Designing a nanobody against a HigA antidote protein

A helical phenylalanine, flanked by other hydrophobic side chains and with a cluster of glutamates nearby, marks this site on the target, a bacterial addiction module antidote protein of the HigA family. Every structure and outcome here is computed, and nothing is measured.

Target sequence: MSKSSTTMPDNDQLPNPHPGEILLEEFLEPLALSQNALARAIDVPPRRINEIVMGKRAITADTDLRLARYFGMSEGFFLGLQADYDLMQRRRELGEQLERIAPRAA

Starting nanobody: QVQLQESGGGLVQPGGSLRLSCAASGFTDYPYVDNWVRQAPGEGREWVSSILWGSGNTYYADSVKGRFTIARDNVKNTLYLLMDSLKSDDTAVYYCARWSSSDSTGGRLSRSWGQGTQVTVSS

Predicted structure:
């Protein structure tokens, strides 16, 4: 009949770093760069950066390209972190539902 | 508890090569991202390269792209940074870093850092 896909009271017990945490801790803080300064440098609204850092907004391809240009790094890094984040979050939410899908026989 | 130990640093001439290793041990949980970060004397830390555990995709700072290669050996639980065409600007302490969970912290996010290995490229 119905099944619970999770038994955890909160998700704070499971490690799933939002890419905003990486942006803040590995890029902004070491460079002493404020969120507002970053937003100005890459021409986006400051709220976009703040929400990403707070874990409330996903990193899109648009944001990834702007960050890669500004920081001088490979395109796709932040987008890849977002994809890994999304997969883990959704895997936890789906739980036993995935087990109901039979792998296609080889 | 995850422990990370870097090795393979040393003194090298410009144009030379080194392979850095980062052995991971004591881990019972799943890593998410493995990284190399460097810090030159009197400077802040600079991200160098990452490999994502989920996709296996690799990413580089522009300053090292085409010269450095990040790789992971899952059998040995070891992260590598293969450095070619070294320049004096690559002189730094190189750290590996891993994001993972640990059962000893009740499943809370942890970031593990190695102690660093010195790379010196003489000019």
């Amino acid at each position: 009949m119905s099944k619970s896909s999770t038994t955890m009271p909160d998700n704070d017990q499971l490690p799933n770093p939002h890419p905003g945490e990486i942006l803040l801790e590995e890029f902004l803080e070491p460079l002493a760069l404020s969120q507002n300064a970053l937003a100005r440098a890459i021409d986006v609204p400051p709220r976009r950066i703040n929400e990403i850092v707070m874990g409330k907004r996903a990193i899109t391809a648009d944001t990834d390209l702007r960050l890669a240009r500004y920081f001088g790094m490979s395109e796709g890094f932040f987008l890849g972190l977002q994809a890994d984040y999304d997969l883990m979050q959704r895997r936890r939410e789906l739980g036993e539902q995935l087990e109901r899908i039979a792998p296609r026989a080889a | 508890q995850v422990q990370l130990q870097e090795s393979g640093g040393g003194l090298v001439q410009p144009g030379g090569s080194l392979r850095l290793s980062c052995a991971a041990s004591g881990f019972t949980d799943y890593p998410y991202v493995d990284n190399w970060v460097r810090q030159a004397p009197g400077e802040g830390r600079e991200w160098v390269s990452s490999i994502l555990w989920g996709s296996g995709n690799t990413y580089y700072a522009d300053s090292v792209k085409g010269r450095f290669t990040i790789a992971r050996d899952n059998v040995k639980n070891t992260l590598y940074l293969l450095m070619d065409s070294l320049k004096s600007d690559d002189t730094a302490v190189y750290y590996c870093a891993r994001w993972s969970s640990s059962d000893s912290t009740g499943g809370r996010l942890s970031r593990s850092w190695g102690q660093g290995t010195q790379v010196t490229v003489s000019s």

Numbering runs sequentially along each chain, without an antibody scheme. In the starting model, the binder's Trp47, Ser50 and Tyr59 gather around that phenylalanine, the target's Phe77. Of the binder's three variable loops, CDR2 covers this region, while CDR1 and CDR3 reach the target's Pro15 and Pro17.

Mutant 1. Q: Binder tyrosine 59 lies against target Ser74, Gly76 and Phe77 and hydrogen bonds to the Gly76 backbone, while binder leucine 109 rests on target Pro17. After changing tyrosine 59 to valine and leucine 109 to phenylalanine, does the nanobody bind more or less avidly? A: Less avidly, the prediction suggests. No reliable pose emerges, so neither substitution can be singled out.

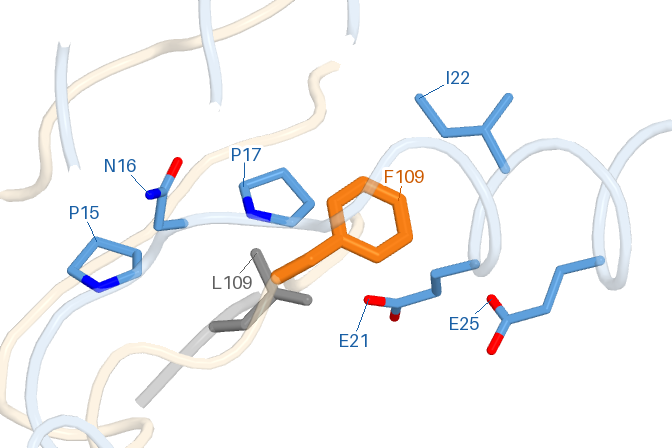
Leucine 109 to phenylalanine, overlaid on the earlier pose near target Pro15, Pro17 and Glu21, with the old side chain gray, the new one orange and target residues blue. The close-ups each come from a single predicted structure, whose polar contacts are dashed; some don't hold up in repeat predictions, and the text doesn't count them.

Mutant 2. Q: Binder tyrosine 32 touches target Pro17 and hydrogen bonds to the Pro15 backbone, and binder tryptophan 99 meets target Ile22. Is tyrosine 32 to methionine with tryptophan 99 to leucine an improvement over the starting design? A: No, it is a large predicted step backward. The binder's placement is uncertain, but losing two aromatic rings and a hydrogen-bonding hydroxyl is a plausible cause.

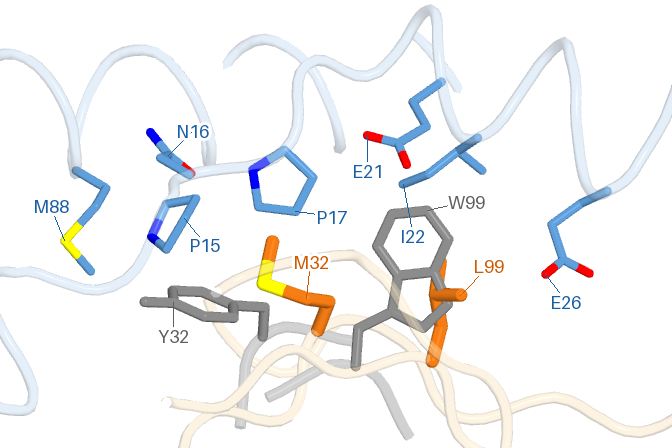
Tyrosine 32 to methionine and tryptophan 99 to leucine, with target Pro15, Pro17 and Ile22.

Mutant 3. Q: In CDR2, serine 50 sits against target Phe77 and serine 55 grazes target Asp84. True or false: serine 50 to arginine with serine 55 to aspartate changes binding very little. A: False; predicted binding deteriorates sharply, with no dependable pose. Arginine may be too bulky for its hydrophobic surroundings, and the new aspartate may repel Asp84.

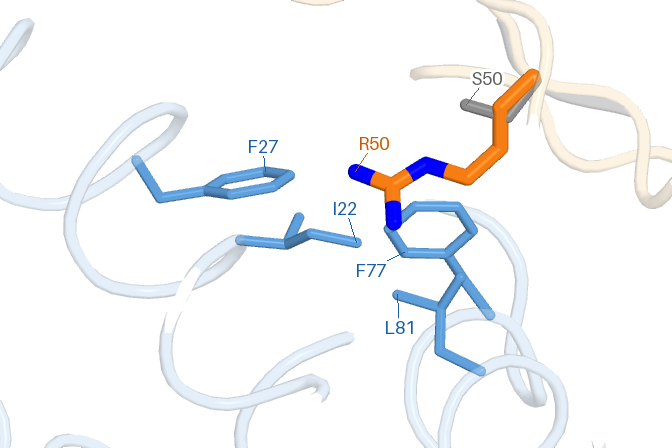
Serine 50 to arginine, overlaid on the earlier pose, with target Phe27, Phe77 and Leu81.

Mutant 4. Q: Binder serine 50 contacts target Phe77, and glycine 107 in CDR3 brushes target Pro15. After serine 50 to tyrosine and glycine 107 to isoleucine, is binding more or less avid? A: Less avid, by prediction. The new contacts cannot be trusted, though both substitutions add bulk and either could crowd the interface.

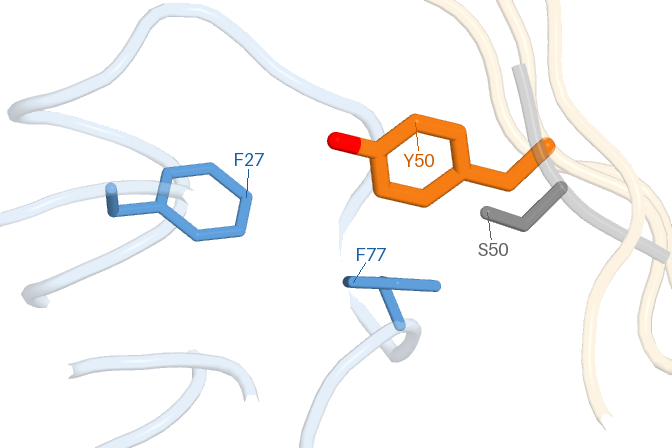
Serine 50 to tyrosine, with target Phe27 and Phe77.

Mutant 5. Q: Valine 33 in CDR1 just reaches target Leu81, and tryptophan 99 in CDR3 leans on target Ile22. Does valine 33 to leucine with tryptophan 99 to phenylalanine improve on the best design so far? A: No, it is predicted to be on par, and is not kept. In a shifted pose, both new side chains touch target Ile22, Phe99 also meets target Glu26, and binder Tyr30 gains target Pro9 and Leu14. Phenylalanine may stand in for tryptophan, or the added contacts may offset a loss.

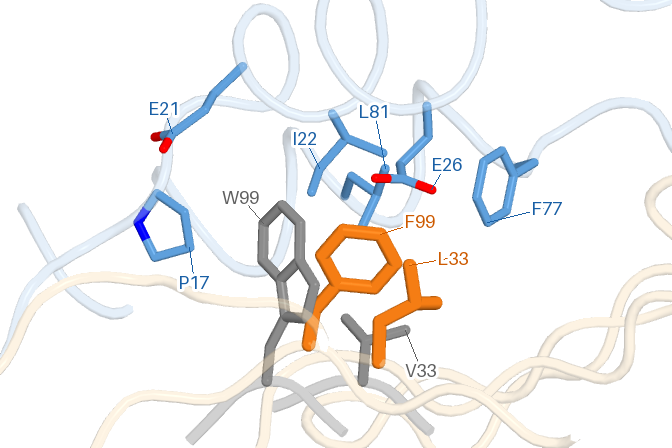
Tryptophan 99 to phenylalanine and valine 33 to leucine, with target Ile22, Glu26 and Leu81.

Mutant 6. Q: Arginine 111 in CDR3 forms salt bridges with target Glu21 and Glu25. True or false: arginine 111 to histidine changes binding very little. A: True, as computed, so the starting design stays. The pose moves, histidine touches and hydrogen bonds to target Glu26, and binder Tyr30 picks up target Leu14. Those salt bridges appear to be replaceable.

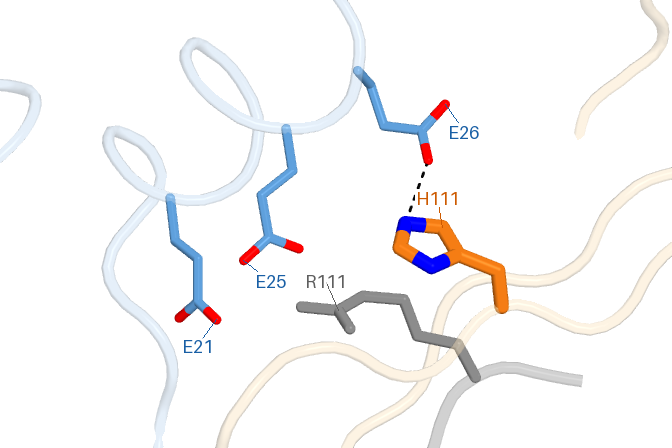
Arginine 111 to histidine, with target Glu21, Glu25 and Glu26.

Mutant 7. Q: Binder tyrosine 59 covers target Ser74, Gly76 and Phe77, while arginine 108 in CDR3 has no lasting target contact. After tyrosine 59 to aspartate and arginine 108 to histidine, does the nanobody bind more or less avidly? A: Far less avidly, according to the prediction. No convincing pose forms, perhaps because a short, charged aspartate replaces a ring poorly beside Phe77.

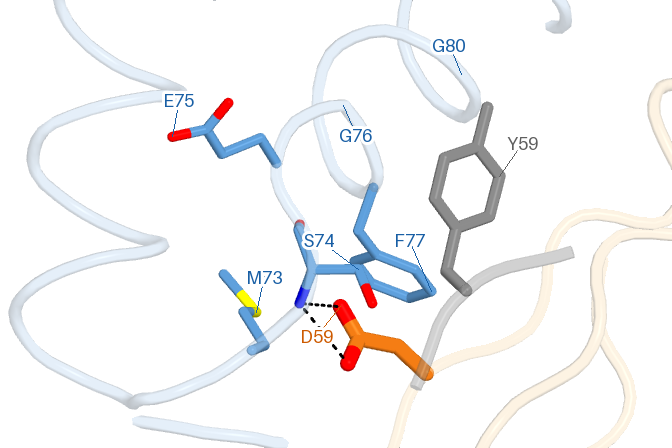
Tyrosine 59 to aspartate, with target Ser74, Gly76 and Phe77.

Mutant 8. Q: Glycine 54 in CDR2 skims target Asp84, and binder arginine 111 pairs with target Glu21 and Glu25. Is glycine 54 to asparagine with arginine 111 to lysine an improvement? A: Yes, a predicted improvement, and both substitutions carry forward. Asparagine settles against Asp84, while lysine forms salt bridges with target Glu25 and Glu26 and lies along the latter. The added contact, the rearranged charge pairing or both could be responsible.

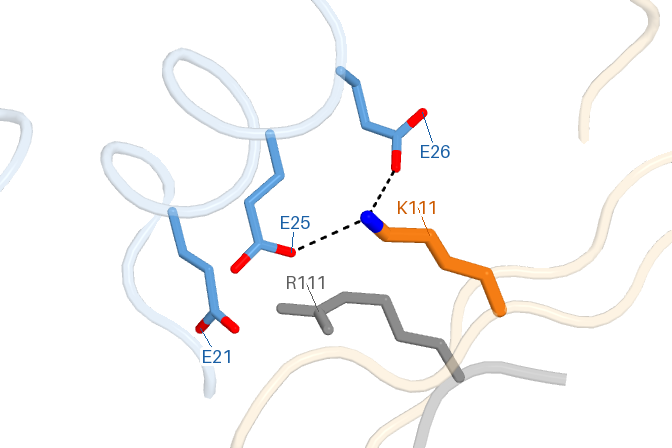
Arginine 111 to lysine, with target Glu21, Glu25 and Glu26.

Mutant 9. Q: Aspartate 29 in CDR1 has no regular target partner, and binder serine 50 abuts target Phe77. True or false: compared with mutant 8, aspartate 29 to tyrosine with serine 50 to leucine changes binding very little. A: False; modelled binding deteriorates greatly. The tyrosine only grazes target Met8, and the leucine holds no stable contact. As the pose shifts, binder Trp99 gains contact with target Glu25 and a hydrogen bond to Glu26, but binder Lys111 loses its Glu25 salt bridge. Leucine may not fit where serine does.

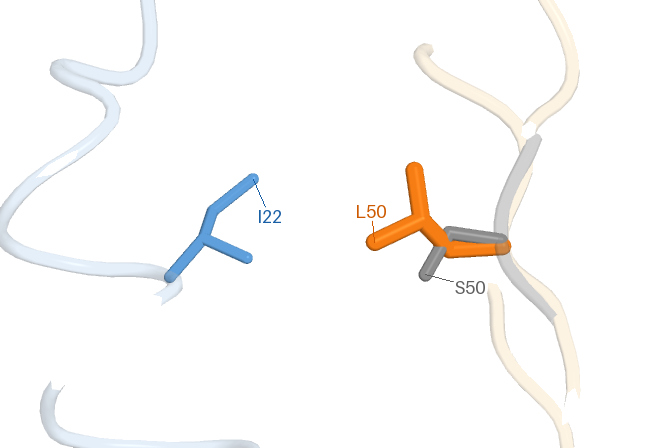
Serine 50 to leucine, with the old binder overlaid on the new pose and target Ile22 shown.

Mutant 10. Q: Binder tryptophan 99 now spans target Ile22, Glu26 and Phe77, and binder glycine 107 brushes target Pro15. After tryptophan 99 to methionine and glycine 107 to asparagine, is binding more or less avid? A: Much less avid, in the model. Methionine keeps Ile22 and Glu26 but loses Phe77, and asparagine hardly reaches target Glu21. A flexible chain may fill this space less well than a ring, though the asparagine could share the blame.

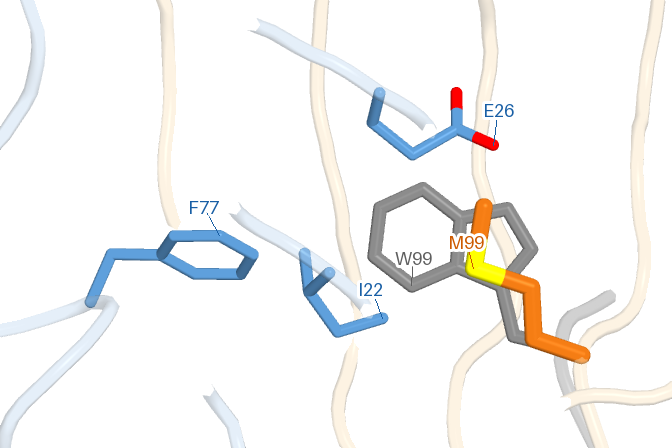
Tryptophan 99 to methionine, with target Ile22, Glu26 and Phe77.

Mutant 11. Q: Binder tyrosine 59 rests on target Ser74, Gly76 and Phe77. Is tyrosine 59 to tryptophan an improvement over the best design so far? A: No, it is a large step backward in predicted binding, and the pose is unresolved. This lone substitution suggests that being aromatic is not enough here, and that the larger ring system fits badly.

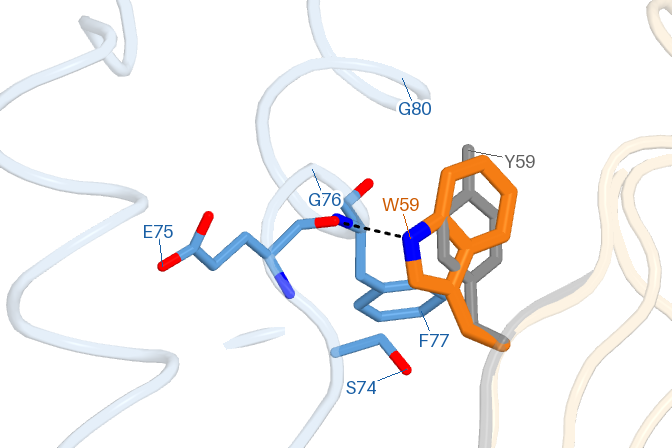
Tyrosine 59 to tryptophan, with target Ser74, Gly76 and Phe77.

Mutant 12. Q: Proline 31 in CDR1 makes no consistent contact with the target. True or false: proline 31 to isoleucine changes binding very little. A: False; predicted binding improves greatly, and the substitution is kept. Isoleucine has no steady target partner either, but the pose shifts. Binder Tyr30 gains target Met88, binder Tyr32 presses on target Pro15, and binder Asn54 hydrogen bonds to target Asp84, while binder Leu109 leaves target Glu21. Removing proline's backbone constraint may let the loop and its neighbours seat better.

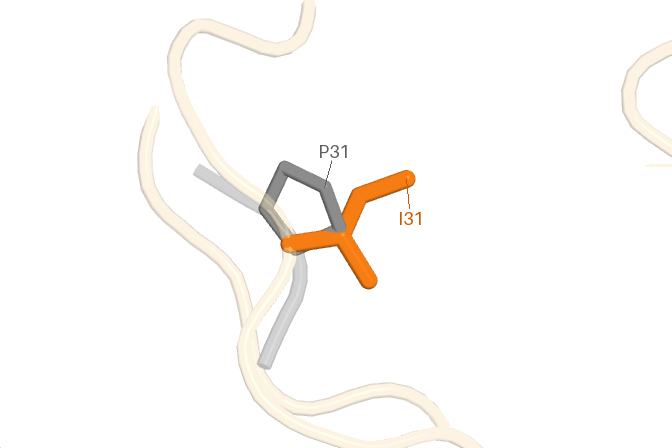
Proline 31 to isoleucine, with no target residue near enough to draw.

Mutant 13. Q: In mutant 12, binder tryptophan 99 contacts target Glu21, Ile22, Glu25 and Glu26, hydrogen bonding to the last, while binder lysine 111 only skims Glu25. After tryptophan 99 to histidine and lysine 111 to arginine, is binding more or less avid? A: Less avid, the prediction indicates. Histidine touches Ile22 and Glu26 and hydrogen bonds to Glu25 and Glu26. Arginine meets Glu25 and forms a salt bridge with Glu26, and binder Leu109 regains Glu21. The extra polar contacts may not repay the loss of tryptophan's broad surface.

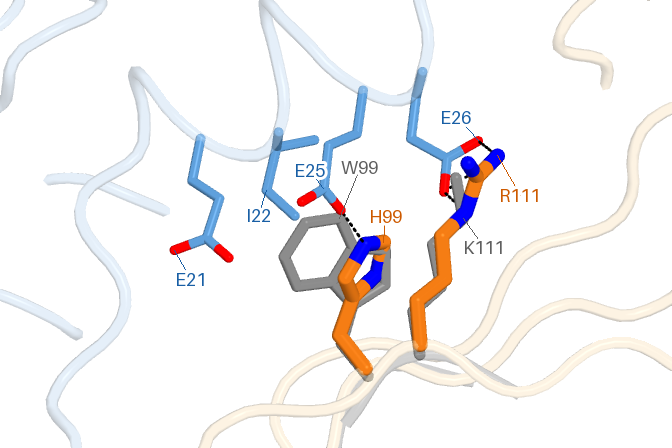
Tryptophan 99 to histidine and lysine 111 to arginine, with target Glu21, Ile22, Glu25 and Glu26.

Mutant 14. Q: Binder asparagine 54 hydrogen bonds to target Asp84. Is asparagine 54 to proline an improvement over the best design so far? A: No, it is a computed step backward. Proline still touches Asp84 but cannot donate a hydrogen bond, which probably contributes to the decline.

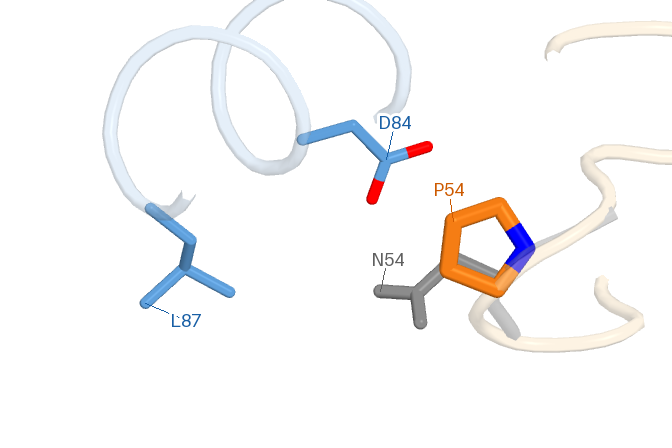
Asparagine 54 to proline, with target Asp84 and Leu87.

Mutant 15. Q: Binder tyrosine 59 lies across target Ser74, Gly76 and Phe77, and serine 101 in CDR3 meets target Pro15. True or false: tyrosine 59 to serine with serine 101 to aspartate changes binding very little. A: False; expected binding falls steeply. The new serine retains only Phe77, while aspartate touches target Leu14 and Pro15. Both the lost ring and a charge beside nonpolar residues could be costly.

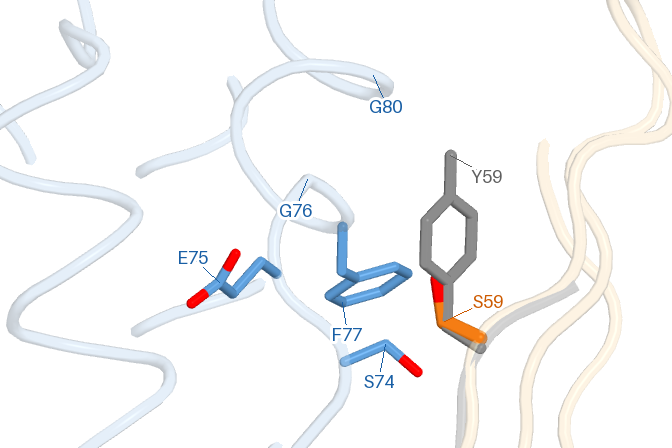
Tyrosine 59 to serine, with target Ser74, Gly76 and Phe77.

Mutant 16. Q: Binder aspartate 29 now grazes target Met8 and Pro9, and binder tyrosine 59 covers target Ser74, Gly76 and Phe77. After aspartate 29 to serine and tyrosine 59 to phenylalanine, does the nanobody bind more or less avidly? A: Less avidly, as modelled. Phenylalanine keeps the same partners, serine brushes target Leu14, and binder Leu109 loses target Pro15. The contacts offer no clear explanation, since the tyrosine's early hydrogen bond to Gly76 is already absent from the best design so far.

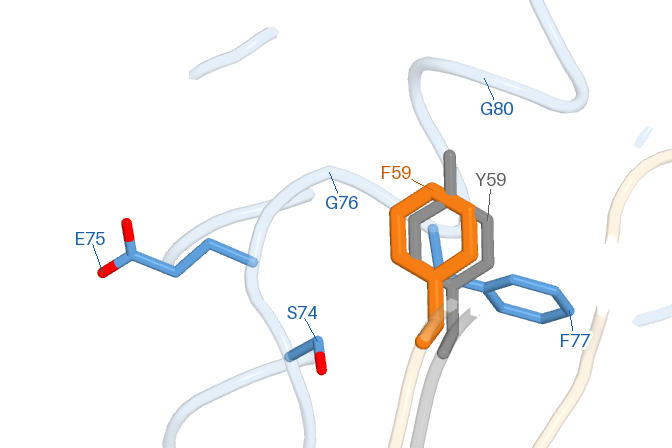
Tyrosine 59 to phenylalanine, with target Ser74, Gly76 and Phe77.

The best design overall is mutant 12, which carries proline 31 to isoleucine, glycine 54 to asparagine and arginine 111 to lysine. It is predicted to bind far better than the start, with a confidently modelled interface.

Final nanobody: QVQLQESGGGLVQPGGSLRLSCAASGFTDYIYVDNWVRQAPGEGREWVSSILWNSGNTYYADSVKGRFTIARDNVKNTLYLLMDSLKSDDTAVYYCARWSSSDSTGGRLSKSWGQGTQVTVSS

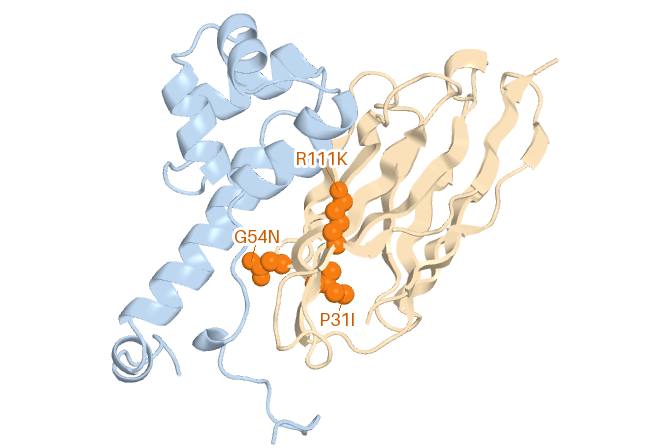
The whole final complex, with the target pale blue, the binder pale orange and side chains that differ from the start as orange spheres.

Around the target's Phe77, the predictions favor tyrosine at binder position 59, a small serine at 50 and the hydrophobic Leu52. Every mutant that replaces Tyr59 or enlarges Ser50 fares worse, although only tryptophan at 59 is tested alone. The binder's framework, never varied here, also contributes: Trp47 rests on target Phe27 and Met73, while binder Tyr60 and Asp62 make backbone hydrogen bonds to target Ser74 and Gly72.

On the target's acidic helix, the predictions favor a broad aromatic at binder position 99, covering target Ile22 and the neighbouring glutamates. Tryptophan serves, and phenylalanine holds level in one paired substitution. Binder position 111 seems more tolerant, accepting arginine, histidine or lysine. The target's Pro15 and Pro17 take nonpolar contact from binder Tyr32 and Leu109, its Leu14 and Met88 meet binder Tyr30, and its Asp84 appears to suit a hydrogen bond donor at binder position 54.

Finally, the predictions favor isoleucine over proline at binder position 31, a reminder that a residue can shape an interface without being part of it. They argue against proline at 54 and tryptophan at 59 and, less certainly because the substitutions come in pairs, against other replacements at 59, bulk at 50, and leucine, methionine or histidine at 99.